# A nanobody against a periplasmic protein from Pseudomonadota

The target is a periplasmic protein from Pseudomonadota, shown here as a sequence that may be only one domain of it: MNIRTAFALCAIALSAAAAAYAKEIKIDANNTPYSEADAQKLAATAVGMGVKEPISLNGGSGSITVSGSSATQCVFKVGNGGALQIQGLNCK

The binder is a nanobody, and its starting sequence is: QVQLQESGGGLVQAGGSLRLSCAASGRTFSISSIGWFRQAPGKEREFVAAINLRSGSTNYADSVKGRFTISRDNAKNTVYLQMNSLKPEDTAVYYCAADSGSDSLFLFPYWGQGTQVTVSS

The structures and binding effects described here are all computed predictions; none has been measured.

## CDR3 position 104 and the CDR1 loop

The first step makes the mutation Ser104Met in the starting design. Ser104, counted straight along the chain rather than by an antibody numbering scheme, sits in CDR3, where it makes only slight contact with the target's Ile86. The mutation replaces a small polar side chain with a long, flexible, nonpolar one. The variant is predicted to bind worse than the starting design, which stays the current lead. No reliable placement of Met104 on the target emerges, so there are no new contacts to read. Perhaps the loop, as it stands, has no room for the larger side chain.

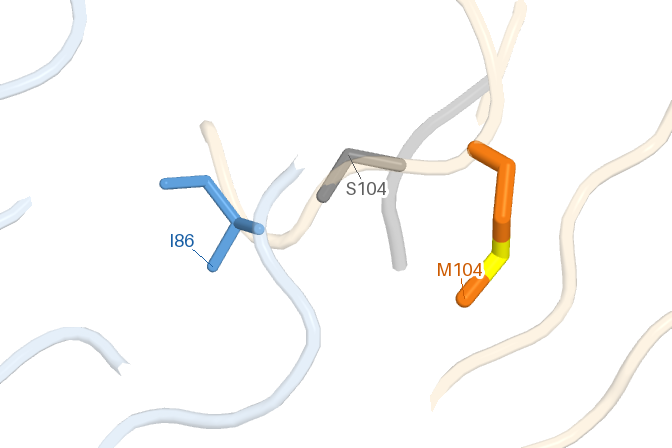
Close-up of Ser104Met, with the old side chain gray, the new one orange and the target's Ile86 blue. Throughout, dashed lines are the polar contacts of just the one model drawn; some don't hold up in repeat predictions, and the text doesn't count them.

The next step turns to CDR1 with Arg27Ala. In the current lead, Arg27 has no lasting contact with the target, so the mutation removes a long, positively charged side chain from a place where it does no visible work. It is predicted to be tolerated, with affinity about the same, and the lead is kept unchanged. Ala27 has no lasting contact either, although the predicted pose shifts somewhat. The likely reading is that the charge at 27 matters little to this interface.

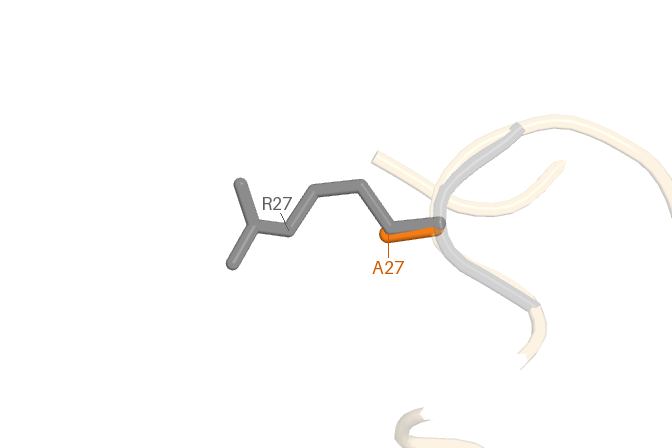
Close-up of Arg27Ala, with the old binder laid onto the new pose and no target residue near enough to be drawn.

## The CDR3 stretch from 106 to 109

Back in CDR3, the following step is Leu107Pro. Leu107 lies against Leu42 and Ile86 of the target, a nonpolar side chain among nonpolar neighbors. Proline is also nonpolar, but it is more compact and its ring makes the chain rigid. Predicted affinity decreases by a large margin, and Leu107 stays in the lead. The variant yields no dependable pose, so the loss cannot be traced to particular contacts. The rigidity of proline is a plausible cause, since it may keep this part of the loop from following the target.

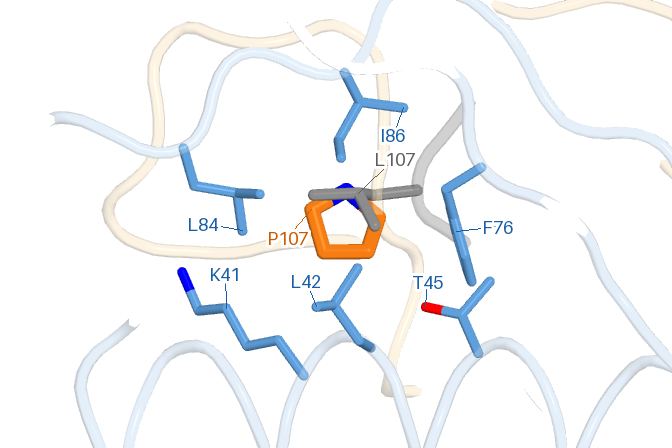
Close-up of Leu107Pro, with the target's Lys41, Leu42, Thr45, Phe76, Leu84 and Ile86 drawn.

Two positions along, the mutation Pro109Leu is made in the same lead. Pro109 rests against the target's Lys41. Leucine keeps the nonpolar character but gives up the ring for a bulkier, more mobile side chain. This is predicted to impair binding, and the lead does not change. Once more the predicted placement is too uncertain to show what Leu109 would touch. The compact shape of proline may simply suit this spot beside Lys41 better.

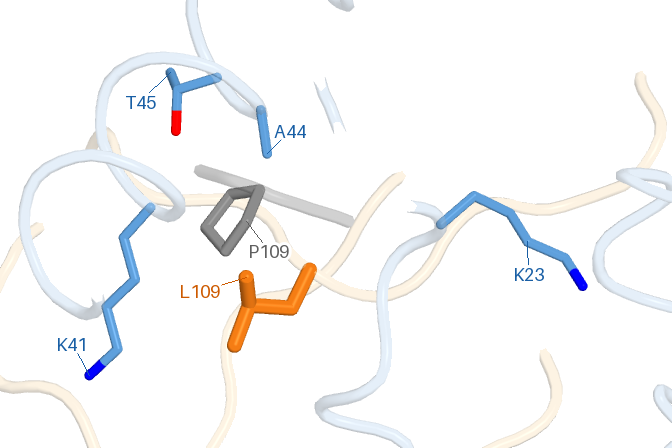
Close-up of Pro109Leu, with the target's Lys23, Lys41, Ala44 and Thr45 drawn.

The step after that is Phe106Val. Phe106 spreads its ring over four consecutive target residues, Ile86, Gln87, Gly88 and Leu89. Valine is nonpolar too, but much smaller and without the ring. The variant is predicted to bind worse, so Phe106 remains. Val106 has no trustworthy pose. A likely explanation is lost nonpolar surface, because valine is too small to cover what phenylalanine covers.

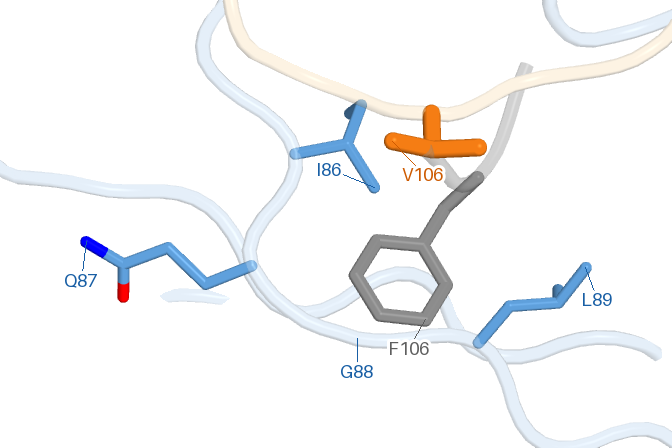
Close-up of Phe106Val, with the variant laid onto the earlier design's pose and the target's Ile86, Gln87, Gly88 and Leu89 drawn.

## Positions 105 and 106 beside Ile86

Next to that phenylalanine, the mutation Leu105Gly strips a side chain away altogether. Leu105 has no lasting contact with the target in the current lead. The mutation is predicted to be advantageous, and the design carrying Gly105 becomes the current lead. Gly105 itself only grazes Gln85 and Ile86, but its neighbors gain more: the backbone of Asp103 now hydrogen-bonds to Gln85, and Ser104 and Phe106 each form a backbone-to-backbone hydrogen bond with Ile86. Removing the bulk of leucine probably lets the loop come closer to the target.

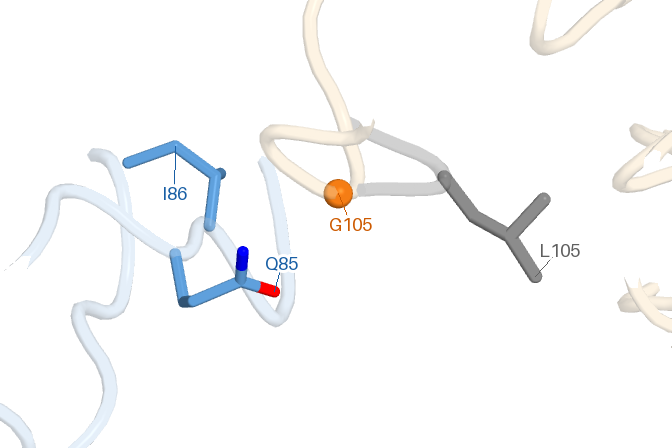
Close-up of Leu105Gly, with the old binder laid onto the new pose and the target's Gln85 and Ile86 drawn.

On this new lead, the next step is Phe106Tyr. Phe106 now pairs its backbone with that of Ile86 while its ring still covers Ile86, Gln87, Gly88 and Leu89. Tyrosine keeps the ring and adds a polar hydroxyl. The variant is predicted to bind worse and is not carried forward. Tyr106 still packs against the same four residues, but its backbone bond with Ile86 is gone, as is the one from Asp103 to Gln85. The added hydroxyl may be poorly suited to such largely nonpolar surroundings.

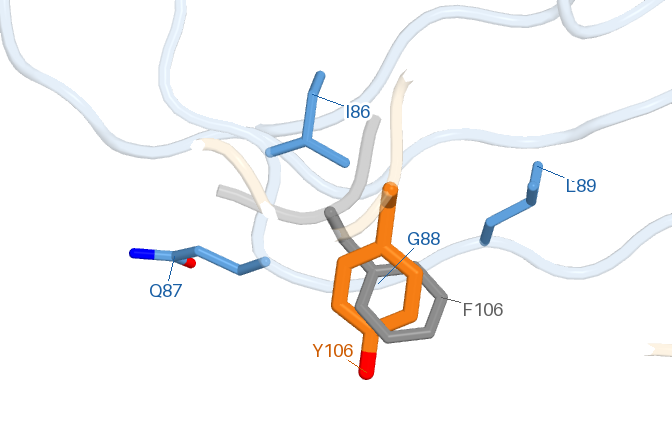
Close-up of Phe106Tyr, with the target's Ile86, Gln87, Gly88 and Leu89 drawn.

The same residue is then changed by Phe106Lys, from the same lead and therefore with the same contacts at stake. Here an aromatic ring gives way to a flexible chain ending in a positive charge. The mutation is predicted to be strongly damaging, and Phe106 stays. No clear position for Lys106 can be given. A charge is probably costly to place against Ile86 and Leu89, which offer it nothing to pair with.

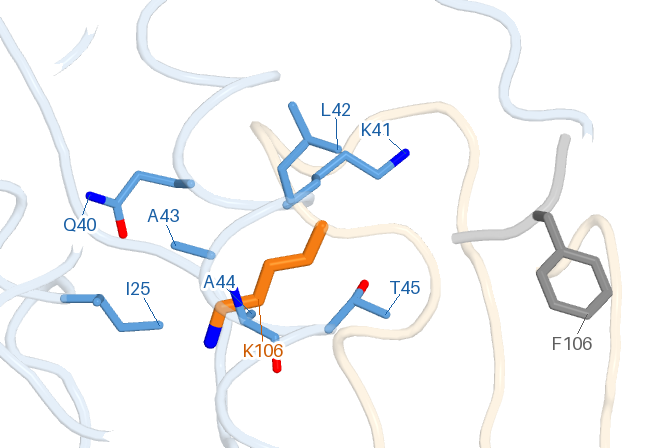
Close-up of Phe106Lys, with the variant laid onto the earlier design's pose and the target's Ile25, Gln40, Lys41, Leu42, Ala43, Ala44 and Thr45 drawn.

## The Lys41 side: positions 109 and 99

Position 109 comes up again with Pro109Arg. In the current lead, Pro109 has light contact with Lys41, Ala44 and Thr45 of the target. Arginine brings a long side chain and a positive charge. Predicted affinity decreases sharply, and the proline is retained. The variant's pose is not reliable enough to describe contacts. Bulk may be a problem here, as it may be for leucine at this position, and arginine also sets a positive charge near that of Lys41, which would tend to repel it.

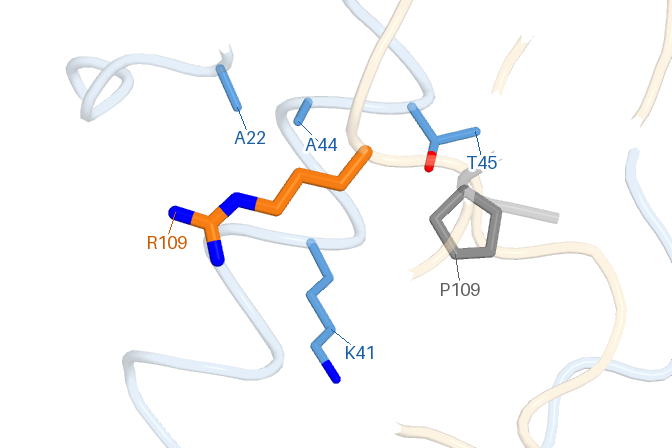
Close-up of Pro109Arg, with the target's Ala22, Lys41, Ala44 and Thr45 drawn.

At the start of CDR3, the step Asp99Leu tests the other residue that faces Lys41. Asp99 forms a salt bridge with that lysine, its negative charge matched to the target's positive one. Leucine is of moderate size but has no charge. The variant is predicted to bind far worse, and Asp99 stays in the lead. No confident arrangement replaces the old one. The simplest inference is that Lys41 loses its charged partner and leucine has nothing equivalent to offer.

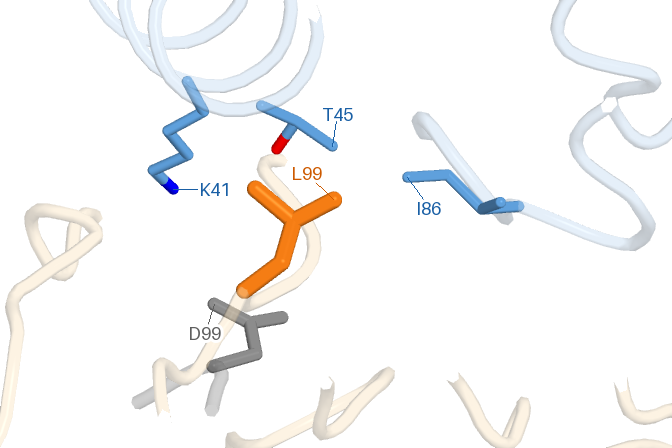
Close-up of Asp99Leu, with the target's Lys41, Thr45 and Ile86 drawn.

## Positions 107 and 106, between Lys41 and Leu89

The next mutation is Leu107Val. In the current lead, Leu107 reaches a broad patch of the target: Lys41, Leu42, Phe76, Leu84 and Ile86. Valine is similar in character but shorter. This is predicted to improve binding by a large margin, and Val107 joins Gly105 in the new lead. Oddly, Val107 itself touches less, packing only against Ile86. Elsewhere, the backbone of Ser102 and the side chain of Ser104 both gain hydrogen bonds to Lys41, while Glu44 no longer packs on Thr72 and Asp103 loses its bond to Gln85. The smaller side chain may let the loop settle differently, but the contacts do not fully account for so large a gain.

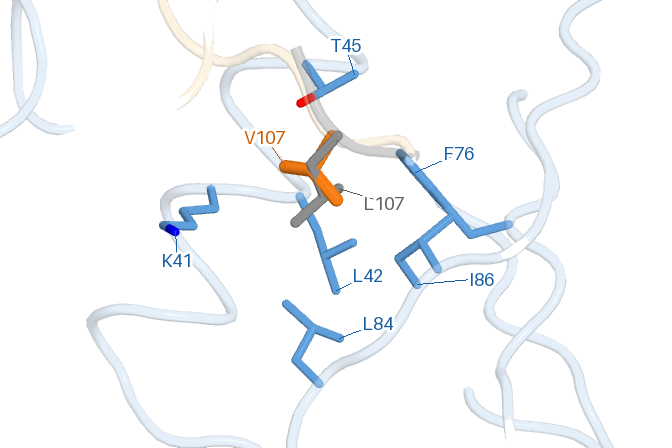
Close-up of Leu107Val, with the target's Lys41, Leu42, Thr45, Phe76, Leu84 and Ile86 drawn.

With that lead in place, Phe106Glu is the following step. Phe106 keeps its backbone pairing with Ile86 and packs on Ile86, Gly88 and Leu89. Glutamate swaps the ring for a negatively charged side chain. Binding is predicted to be much weaker, and the mutation is dropped. Glu106 finds no dependable placement. As with lysine, a charge seems out of place against this nonpolar part of the target, whichever its sign.

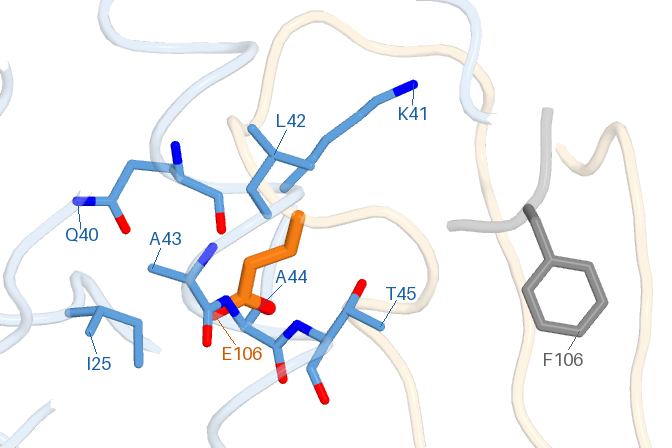
Close-up of Phe106Glu, with the variant laid onto the earlier design's pose and the target's Ile25, Gln40, Lys41, Leu42, Ala43, Ala44 and Thr45 drawn.

Phe106Tyr is then made again, now with Val107 alongside. The contacts at stake are those just described, and the change is once more a single added hydroxyl. It is predicted to be damaging, by a large margin this time, so phenylalanine stays. Unlike the earlier tyrosine variant, this one gives no reliable pose, and no contacts explain the larger drop. The polar hydroxyl remains the likeliest suspect.

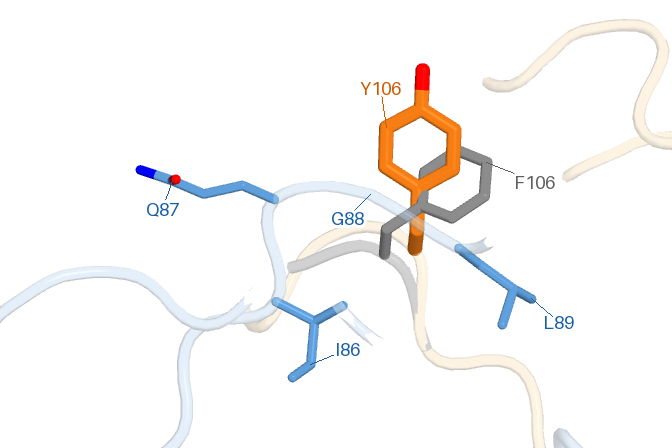
Close-up of Phe106Tyr in the design with Val107, with the variant laid onto the earlier design's pose and the target's Ile86, Gln87, Gly88 and Leu89 drawn.

## Positions 104 and 106 on either side of Gly105

Ser104Met also returns, in a loop that now contains Gly105 and Val107. Ser104 has more to lose than it did at first: it hydrogen-bonds to Lys41, packs on Leu84 and pairs its backbone with that of Ile86. The variant is predicted to bind better, and Met104 enters the lead. It packs on Asp38, Lys41, Leu42 and Leu84 and keeps the backbone pairing with Ile86, while Asp103 regains its backbone bond to Gln85. The long nonpolar side chain probably gains more from this wider contact than serine gains from its one hydrogen bond to Lys41.

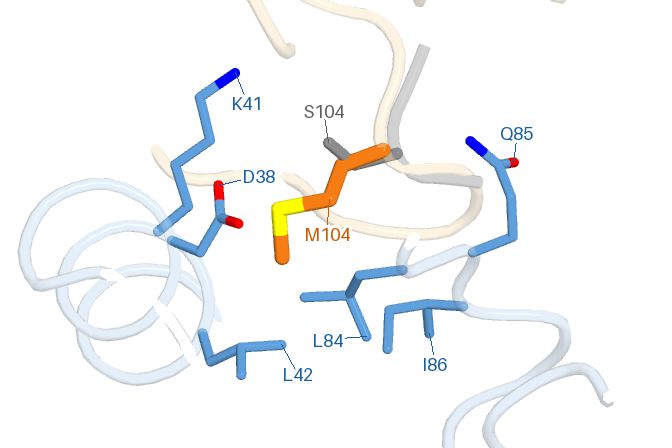
Close-up of Ser104Met in the design with Gly105 and Val107, with the target's Asp38, Lys41, Leu42, Leu84, Gln85 and Ile86 drawn.

With Met104 as its neighbor, position 106 is changed once more by Phe106Tyr. Phe106 still pairs with the backbone of Ile86 and packs on Ile86, Gly88 and Leu89. Predicted affinity decreases, and the lead stands. Tyr106 keeps the backbone pairing and packs on Ile86, Gln87 and Gly88, but no longer on Leu89. Around it, Val107 gains contact with Lys41, Ser102 loses its backbone bond to that lysine, and Met104 pulls away from Lys41 and Leu42. The hydroxyl again seems a poor match for this nonpolar site.

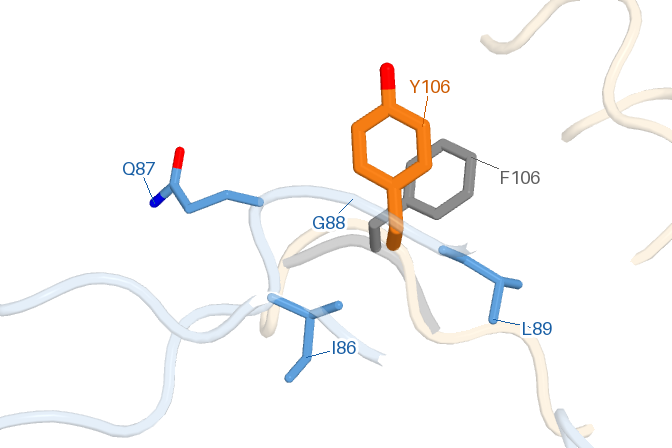
Close-up of Phe106Tyr in the design with Met104, with the target's Ile86, Gln87, Gly88 and Leu89 drawn.

The next step is Phe106Pro, from the same lead and with the same contacts at stake. Proline is nonpolar, but it is small, rigid and not aromatic. The variant is predicted to bind far worse, and Phe106 is kept. Pro106 still packs on Ile86 and Gly88, but contact with Leu89 and the backbone bond with Ile86 are both lost. Val107 gains contact with Phe76, while Met104 loses Leu42. Proline likely offers too little surface here, and its backbone has no N–H to give to a hydrogen bond.

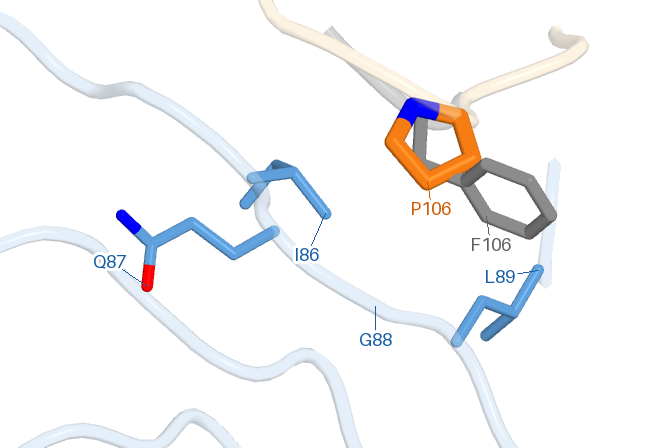
Close-up of Phe106Pro, with the target's Ile86, Gln87, Gly88 and Leu89 drawn.

## The finished complex

The best design of the run is therefore the one carrying Ser104Met + Leu105Gly + Leu107Val. It is predicted to bind far better than the starting nanobody, and its modelled interface is a confident one. Its sequence is: QVQLQESGGGLVQAGGSLRLSCAASGRTFSISSIGWFRQAPGKEREFVAAINLRSGSTNYADSVKGRFTISRDNAKNTVYLQMNSLKPEDTAVYYCAADSGSDMGFVFPYWGQGTQVTVSS

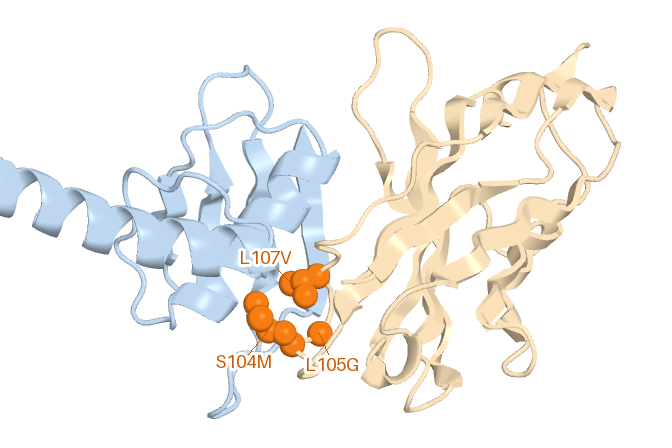
The whole final complex, with the target pale blue, the binder pale orange and the side chains that differ from the start shown as orange spheres.

## What this target wants from a binder

The predictions favor a CDR3 that grips Lys41 on one side and covers the stretch from Ile86 to Leu89 on the other. For Lys41, they favor an acidic residue at 99. Only leucine was tried in its place, so whether glutamate would serve is open. At 109 they favor the compact proline over leucine or arginine, and a positive charge so near Lys41 looks especially unwise.

Position 106 gives the most consistent lesson. Phenylalanine is preferred over valine, tyrosine, lysine, glutamate and proline, and tyrosine falls short in three different versions of the loop. The site appears to want a large aromatic side chain without a polar or charged group.

The residues around it depend more on context. Glycine is favored over leucine at 105, probably because it lets the backbone approach Ile86 and Gln85. At 107 a small, branched valine is favored over leucine, while proline, tried only in the original loop, is best avoided. Methionine at 104 is predicted to hurt in the original loop and to help once Gly105 and Val107 are present. Which of those two makes the difference was not tested separately, so a mutation that fails early may merit a second look after its neighbors change.

Outside CDR3, Arg27 appears dispensable. The framework residues Phe37, Glu44, Arg45 and Trp111 also contact the target in the final complex, through Thr72, Gly48, Met49 and Lys92. None of them was varied, so keeping them is the cautious choice rather than a tested one.